Side-chain replacements in a nanobody against a Chryseobacterium DUF2461 protein

A loop tyrosine, touched by all three CDRs of the starting nanobody, is the most distinctive residue of this site on the DUF2461 domain-containing protein from Chryseobacterium sp. Beside it lie strands rich in aromatic side chains and a loop bearing both a glutamate and a lysine. All structures and outcomes here are computed rather than measured, and reflect how a structure prediction model rates each variant's interface.

Target sequence: MIFRNCIFRIYKDTRFSKDKTPYKNNLGASLVEKGPKTLNHAGYYIHLEPGKSFLAGGVYMTEPKNLKAIRETISSDGDSFLKILNKKSFKDILELQGTKLVKVPQGFEKEDPMGDYLKFKQFTVFHPLSDADVLDKDFVMNTVKVLKEIYPFNRFLNDAIGN

Starting nanobody: EVQLQESGGGLVQAGGSLRLSCAASGRIFGIFSMGWFRQAPGKEREFVAEIWWFINRTYYADSVKGRFTISRDNAKNTVYLQMNSLKPEDTAVYYCAARLPGSLEFDYWGQGTQVTVSS

Structure prediction before any mutation:
Amino acid sequence: MIFRNCIFRIYKDTRFSKDKTPYKNNLGASLVEKGPKTLNHAGYYIHLEPGKSFLAGGVYMTEPKNLKAIRETISSDGDSFLKILNKKSFKDILELQGTKLVKVPQGFEKEDPMGDYLKFKQFTVFHPLSDADVLDKDFVMNTVKVLKEIYPFNRFLNDAIGN
Amino acid sequence: EVQLQESGGGLVQAGGSLRLSCAASGRIFGIFSMGWFRQAPGKEREFVAEIWWFINRTYYADSVKGRFTISRDNAKNTVYLQMNSLKPEDTAVYYCAARLPGSLEFDYWGQGTQVTVSS
Repeated sequence: MIFRNCIFRIYKDTRFSKDKTPYKNNLGASLVEKGPKTLNHAGYYIHLEPGKSFLAGGVYMTEPKNLKAIRETISSDGDSFLKILNKKSFKDILELQGTKLVKVPQGFEKEDPMGDYLKFKQFTVFHPLSDADVLDKDFVMNTVKVLKEIYPFNRFLNDAIGN
Repeated sequence: EVQLQESGGGLVQAGGSLRLSCAASGRIFGIFSMGWFRQAPGKEREFVAEIWWFINRTYYADSVKGRFTISRDNAKNTVYLQMNSLKPEDTAVYYCAARLPGSLEFDYWGQGTQVTVSS
């Protein structure tokens, strides 16, 4: 569906061959979704690194006009945004994260009911992975399930930005 | 390009504290994480701590857990390493490092700052 224009890339730490002990090597891979609207739009990120693995979605880096559009939509349609975040299957496995402004951004009321969300500089959701999760025989299927839960969040953000 | 500048190193007695700072400048938008590494004479550079920018996660080497705290000041584009309960084994050159999206390695490095812990 949304992957029609995606390019998936996997990066590994290839510094050493198998002729040395791997216990000092960092092994990891990242999958970067690339489409016609690259990093300016909500997407998916898979990070595989021992002790530091996670799945993520949302908008990490976008133009100021897109960030403003996202905030305007959250302010005007906060109920739809909260419905996505508060869905049990979403809330159980995903956490909205990002750095925040100190104050509600200019152009919004100080007491905006969505003020805490308007303060985000990024709109990202996060799912931690243990090393056991990554090594699980069902890892790929479990990952797909998480990415499917991220989809309504990504769609909300991308609809706000406008295609 | 990203430029990283460490400060705050010096000489301190065992059991003491220091706070290292790393100021980032240049094309800093899009930094994925920043971290600290250290290298003692004759030893390999080792990971100390890392803080992610877009997720609220920090990571520590086992040797420093409970004694070191990494933090950030988003307004100043600066990362700090608070080092408490310092030991002579913590003596090293401490390097600030940053990685960008899609990289598993740290792409940018500072010049390093010396920390010396006397017994």

Numbering runs sequentially along each chain and follows no antibody scheme. Every replacement is in the binder. Each candidate is built from and compared with the current lead, which is initially the starting nanobody.

(1) The first candidate makes two CDR2 replacements, F to V at position 54 and I to R at position 55. The original phenylalanine rests against target F54, Y60 and T124, and the isoleucine against target F54, Q97 and F126. The modelled interface deteriorates sharply, and neither replacement is kept. The binder cannot be placed reliably, so its new contacts are unknown. One plausible cause is the cost of burying a charged arginine against a largely aromatic surface.

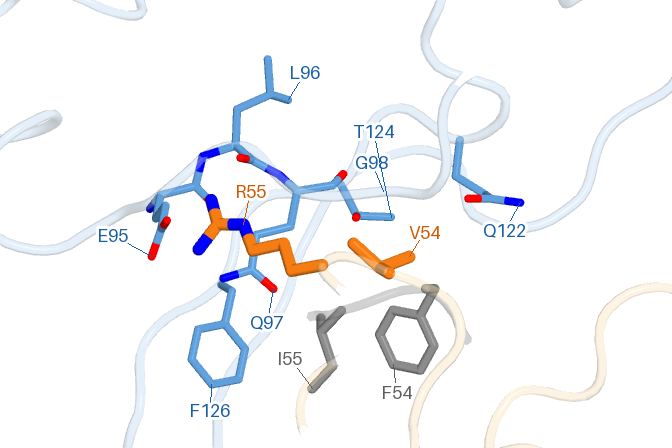
F to V at position 54 and I to R at position 55, overlaid on the earlier pose near target Q97, T124 and F126, with old side chains gray, new ones orange and target residues blue. In every panel, a dashed line is a polar contact in that particular model; the text counts only contacts that most of the models share.

(2) This candidate combines F to I at position 29, F to R at position 32 and R to K at position 99. In CDR1, F29 touches target M61 and F32 touches target Y45 and Y60. In CDR3, R99 forms a salt bridge with target E49, close to the like charge of target K52. A large deterioration of the modelled interface follows, and the current lead stands. No dependable pose emerges. Trading an aromatic ring for a charge beside the target tyrosines may be costly, but the three effects cannot be separated.

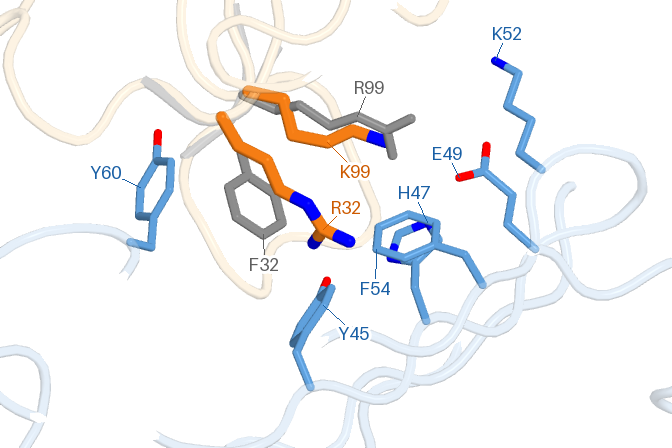
F to R at position 32 and R to K at position 99, overlaid on the earlier pose near target Y45, E49, K52 and Y60.

(3) The replacements are F to D at position 29, F to V at position 54 and I to W at position 55. Binder F29 lies against target M61, while the two CDR2 residues together cover target F54, Y60, Q97, T124 and F126. The modelled interface improves greatly, and all three replacements enter the current lead. Binder W55 spans target F54, A56, Y60, Q97, T124 and F126 and hydrogen bonds to T124. Binder V54 meets target Y60 and Q122, and binder D29 has no stable partner. Nearby, binder F32 moves from target Y45 and Y60 to F54, and binder W52 exchanges target H47 for K52 and F126. The indole, a broad nonpolar ring system with a hydrogen-bond donor, seems well suited to this aromatic patch with polar edges, although its contribution is not isolated. Since the valine also appears in candidate 1, suspicion there falls on the arginine.

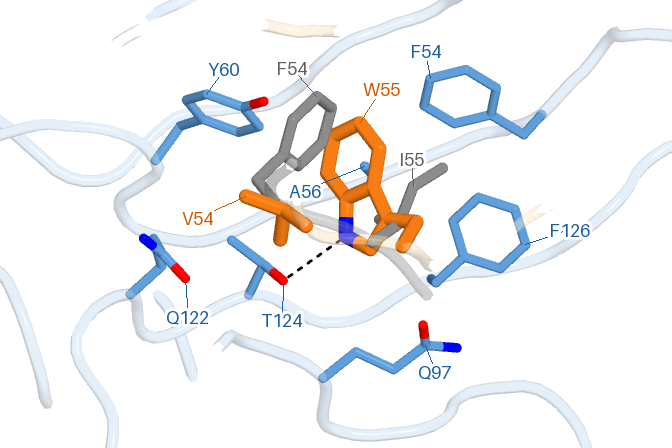
I to W at position 55 and F to V at position 54, with target F54, A56, Y60, Q97, Q122, T124 and F126.

(4) Two CDR2 tryptophans change, W to Y at position 52 and W to P at position 55. The first lies against target K52, F54 and F126, and the second covers the patch around target T124. The modelled interface deteriorates, so both tryptophans stay. Binder Y52 hydrogen bonds to target H47 and touches target F54, while binder P55 reaches only target F54 and F126. Binder V54 picks up target Q97, G98 and F126, and binder R57 loses F126. The rearrangement probably cannot make up for the lost indole surface.

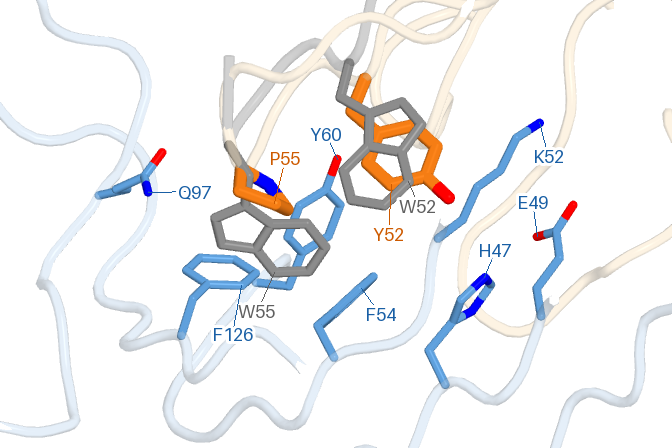
W to P at position 55 and W to Y at position 52, with target H47, K52, F54, Y60 and F126.

(5) A single replacement, F to W at position 32, enlarges a CDR1 ring that contacts target F54. The modelled interface is essentially unchanged, and the phenylalanine is retained. Binder W32 sits against target Y45 and Y60 instead. Among other shifts, binder W52 trades target K52 and F126 for H47, and binder P101 leaves target Y60. The gains and losses appear to cancel.

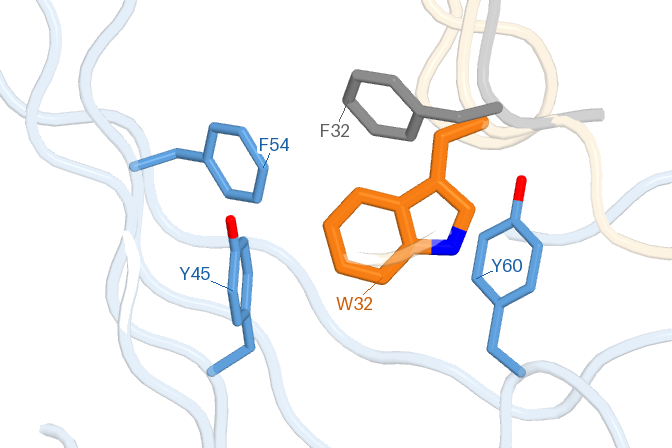
F to W at position 32, with target Y45, F54 and Y60.

(6) Here I to V at position 31 accompanies W to D at position 52. Binder I31 hydrogen bonds through its backbone to target Y60, and binder W52 leans on target K52, F54 and F126. The result is a deterioration of the modelled interface, and the candidate is set aside. Binder V31 preserves the backbone bond, whereas D52 makes no lasting contact. Loss of the aromatic packing is the likelier cause, as the short aspartate forms no compensating salt bridge with the target lysine.

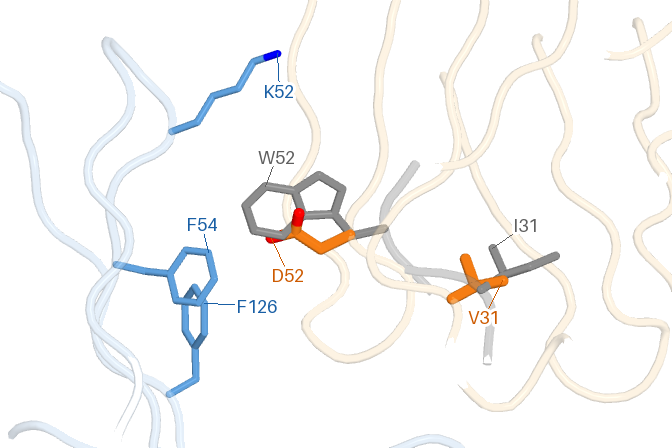
W to D at position 52 and I to V at position 31, with target K52, F54 and F126.

(7) This candidate pairs W to I at position 53 with D to S at position 107. In CDR2, W53 only grazes target T99, and in CDR3, D107 has no consistent contact with the target. The modelled interface improves, and both replacements are carried forward. The isoleucine likewise just brushes target T99, and the serine finds no partner. The contacts do not explain the gain or show which replacement supplies it.

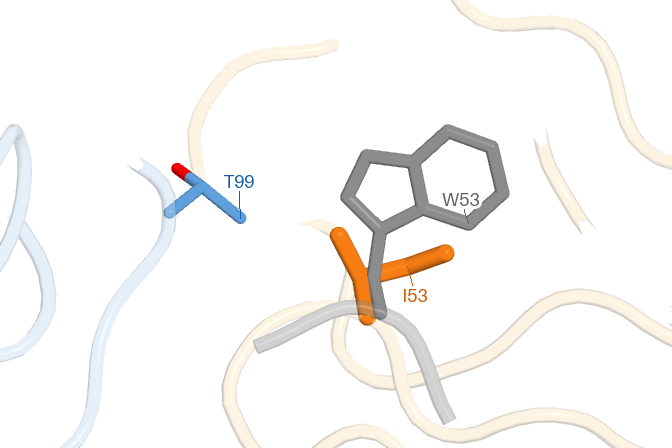
W to I at position 53, with target T99.

(8) The sole replacement is I to L at position 31, where the CDR1 backbone hydrogen bonds to target Y60. The modelled interface holds about level, and the current lead keeps its isoleucine. Leucine maintains the bond, though binder L104 loses contact with target Y11. A main-chain interaction is presumably indifferent to which of these similar side chains is attached.

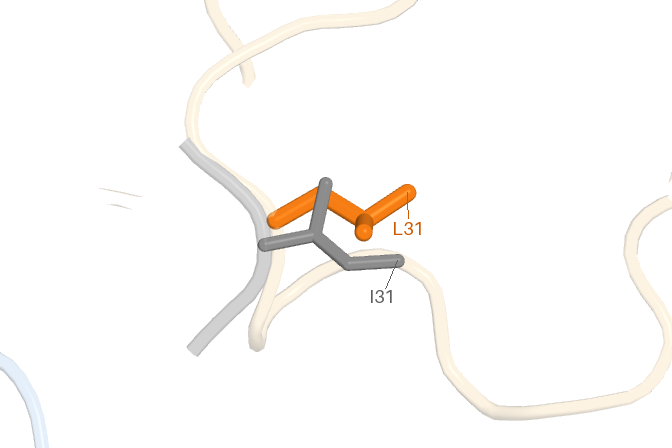
I to L at position 31, with no target residue near enough to be drawn.

(9) Three replacements come together: E to Y at position 50, W to Q at position 55 and F to Y at position 106. In CDR2, E50 forms a salt bridge with target K52 and W55 covers the aromatic patch. In CDR3, the F106 backbone hydrogen bonds to target R15. The modelled interface deteriorates severely, and none is adopted. The pose is too uncertain to assign contacts, but removing a charge pair and the broad indole at once is a reasonable explanation.

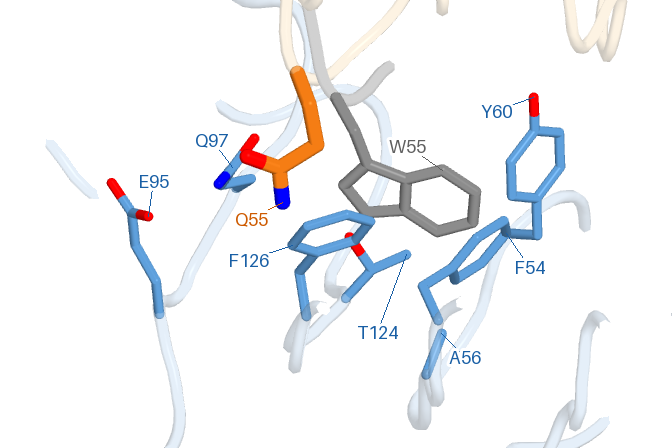
W to Q at position 55, overlaid on the earlier pose near target F54, Y60, Q97, T124 and F126.

(10) Within CDR2, the replacements are I to N at position 53, V to I at position 54 and R to G at position 57. Binder I53 skims target T99, V54 contacts target Y60 and Q122, and R57 lies along target F126. The modelled interface deteriorates, leaving the current lead in place. Binder N53 stays peripheral, I54 adds target G98, T99 and T124, and G57 has no stable contact. Glycine may cost both packing and loop rigidity, or the larger isoleucine may crowd its surroundings.

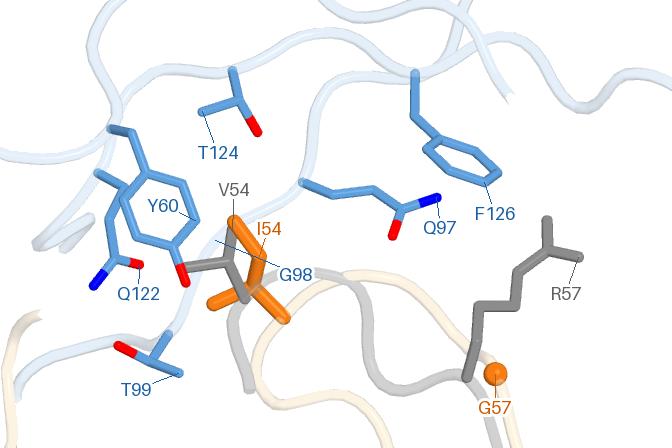
V to I at position 54 and R to G at position 57, with target Y60, G98, T99, Q122, T124 and F126.

(11) This candidate carries V to L at position 54 and E to N at position 105. The valine touches target Y60 and Q122. The CDR3 glutamate lies against target Y11 and the similarly charged D13, and forms a salt bridge with target R15. The modelled interface deteriorates, and both replacements are dropped. Leucine reaches the same partners as valine, while asparagine hydrogen bonds to target T14. Either unproductive bulk or the lost salt bridge could be responsible.

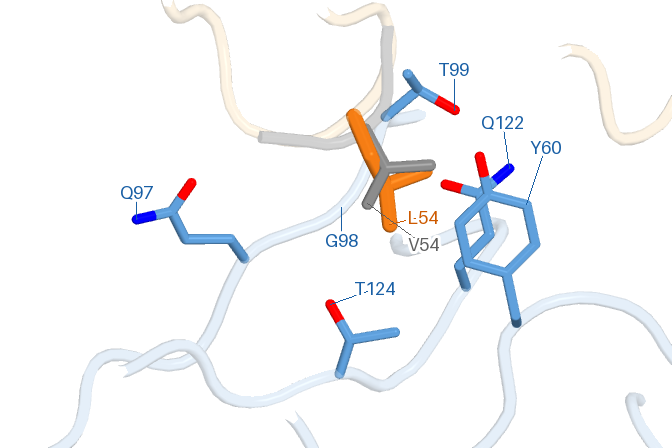
V to L at position 54, with target Y60, Q122 and T124.

(12) The replacements are E to I at position 50, G to H at position 102 and E to L at position 105. Binder E50 pairs with target K52, G102 in CDR3 lightly touches target R9, Y11 and Y45, and E105 meets target Y11, D13 and R15. The modelled interface deteriorates greatly, and the current lead is retained. Binder I50 rests on target K52, H102 on target V32 and L39, and L105 on target D13, while binder W52 loses target K52 and F126. Nonpolar side chains beside charges are probably poor substitutes for salt bridges, and histidine may also distort the loop.

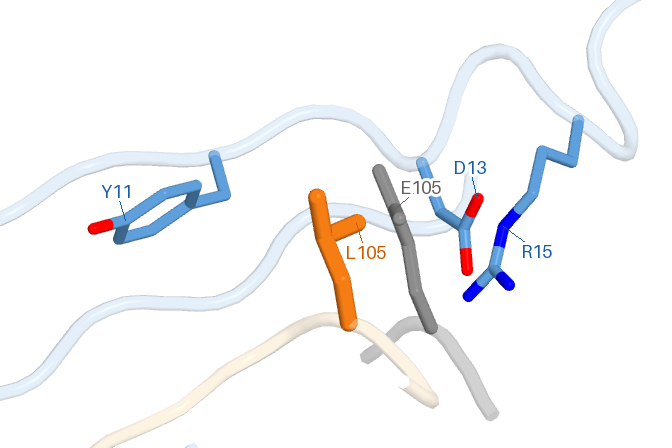
E to L at position 105, with target Y11, D13 and R15.

(13) This CDR2 candidate has I to N at position 53, R to W at position 57 and Y to S at position 59. The isoleucine grazes target T99, the arginine contacts target F126 and the tyrosine lies against target K52. A steep deterioration of the modelled interface rules the set out. Binder W57 spreads over target K52, S53, F54 and F126, but S59 scarcely reaches the lysine and N53 remains marginal. Losing the tyrosine's cover may outweigh the added packing, although the asparagine, shared with candidate 10, could also contribute.

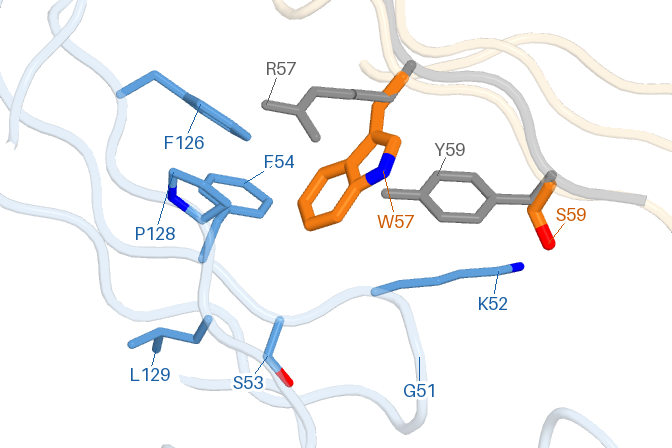
R to W at position 57 and Y to S at position 59, with target K52, S53, F54 and F126.

(14) One CDR3 replacement, P to L at position 101, alters a residue touching target Y60. The modelled interface improves, and the leucine joins the current lead. It contacts target Y45 as well as Y60, and binder D29 now meets target M61. The longer nonpolar side chain likely fits the tyrosine rings better, and release of proline's backbone constraint may help.

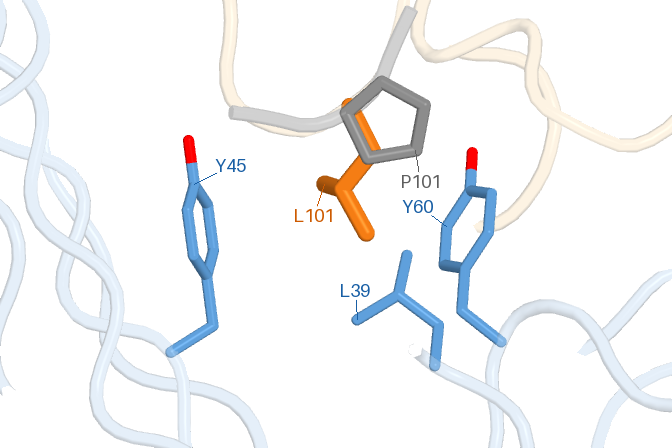
P to L at position 101, with target L39, Y45 and Y60.

(15) E to N at position 105 is now made alone. In the current lead, this glutamate sits against the like-charged target D13, without its earlier bridge to target R15. The modelled interface shows little change, so the glutamate stays. The asparagine has no persistent contact, while binder framework residue N74 gains target T99 and a hydrogen bond to the target K100 backbone. This points toward the leucine as the liability in candidate 11, though only tentatively, because the glutamate's contacts differ between the two leads.

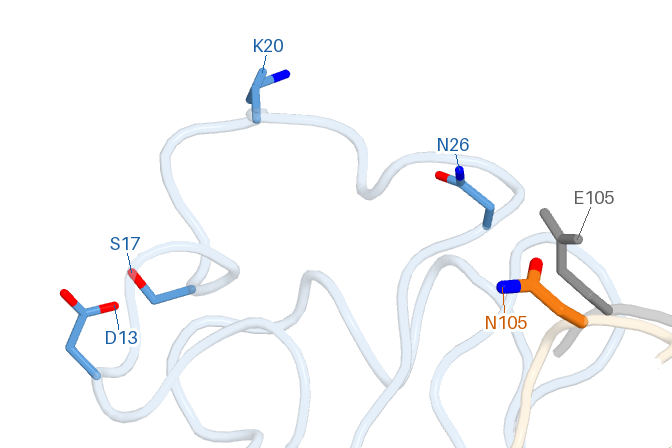
E to N at position 105, with target D13, S17, K20 and N26.

The best design overall is candidate 14, whose modelled interface is confidently predicted and greatly improved over the start. It carries F to D at position 29, W to I at position 53, F to V at position 54, I to W at position 55, P to L at position 101 and D to S at position 107.

Final nanobody: EVQLQESGGGLVQAGGSLRLSCAASGRIDGIFSMGWFRQAPGKEREFVAEIWIVWNRTYYADSVKGRFTISRDNAKNTVYLQMNSLKPEDTAVYYCAARLLGSLEFSYWGQGTQVTVSS

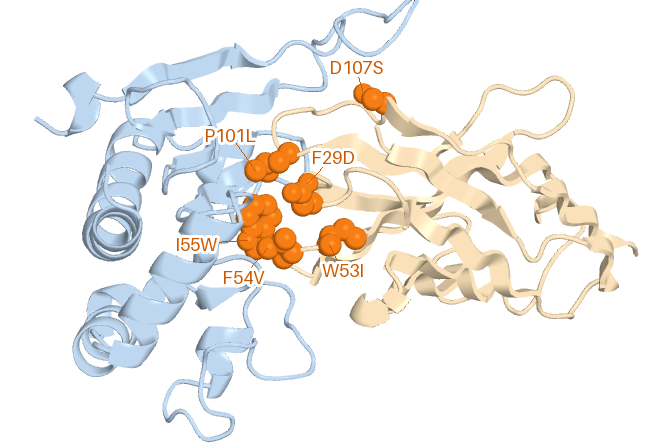
The whole final complex, with the target pale blue, the binder pale orange and side chains that differ from the start as orange spheres.

Against this target, the predictions favor a binder that covers the aromatic surface from CDR2. Tryptophan at position 55 spans target F54, Y60 and F126 and hydrogen bonds to T124, tryptophan at 52 extends the cover to target K52, and a compact valine appears to suit position 54. In CDR3, leucine at 101 against target Y45 and Y60 is the one gain traced to a single replacement. Around this core, the favored designs keep binder E50 and R99 paired with target K52 and E49, and binder R57 and Y59 against target F126 and K52. Position 31 accepts isoleucine or leucine, and position 32 phenylalanine or tryptophan.

The predictions disfavor candidates that put a charge at 32 or 52, tyrosine at 52, or arginine, glutamine or proline at 55, as well as those that remove the glutamate at 50 or shrink 57 or 59. These cautions all rest on combined replacements. Extra contacts at 54 or 57 do not rescue the candidates that carry them, so the predictions favor adding packing while the aromatic core and its flanking salt bridges stay intact.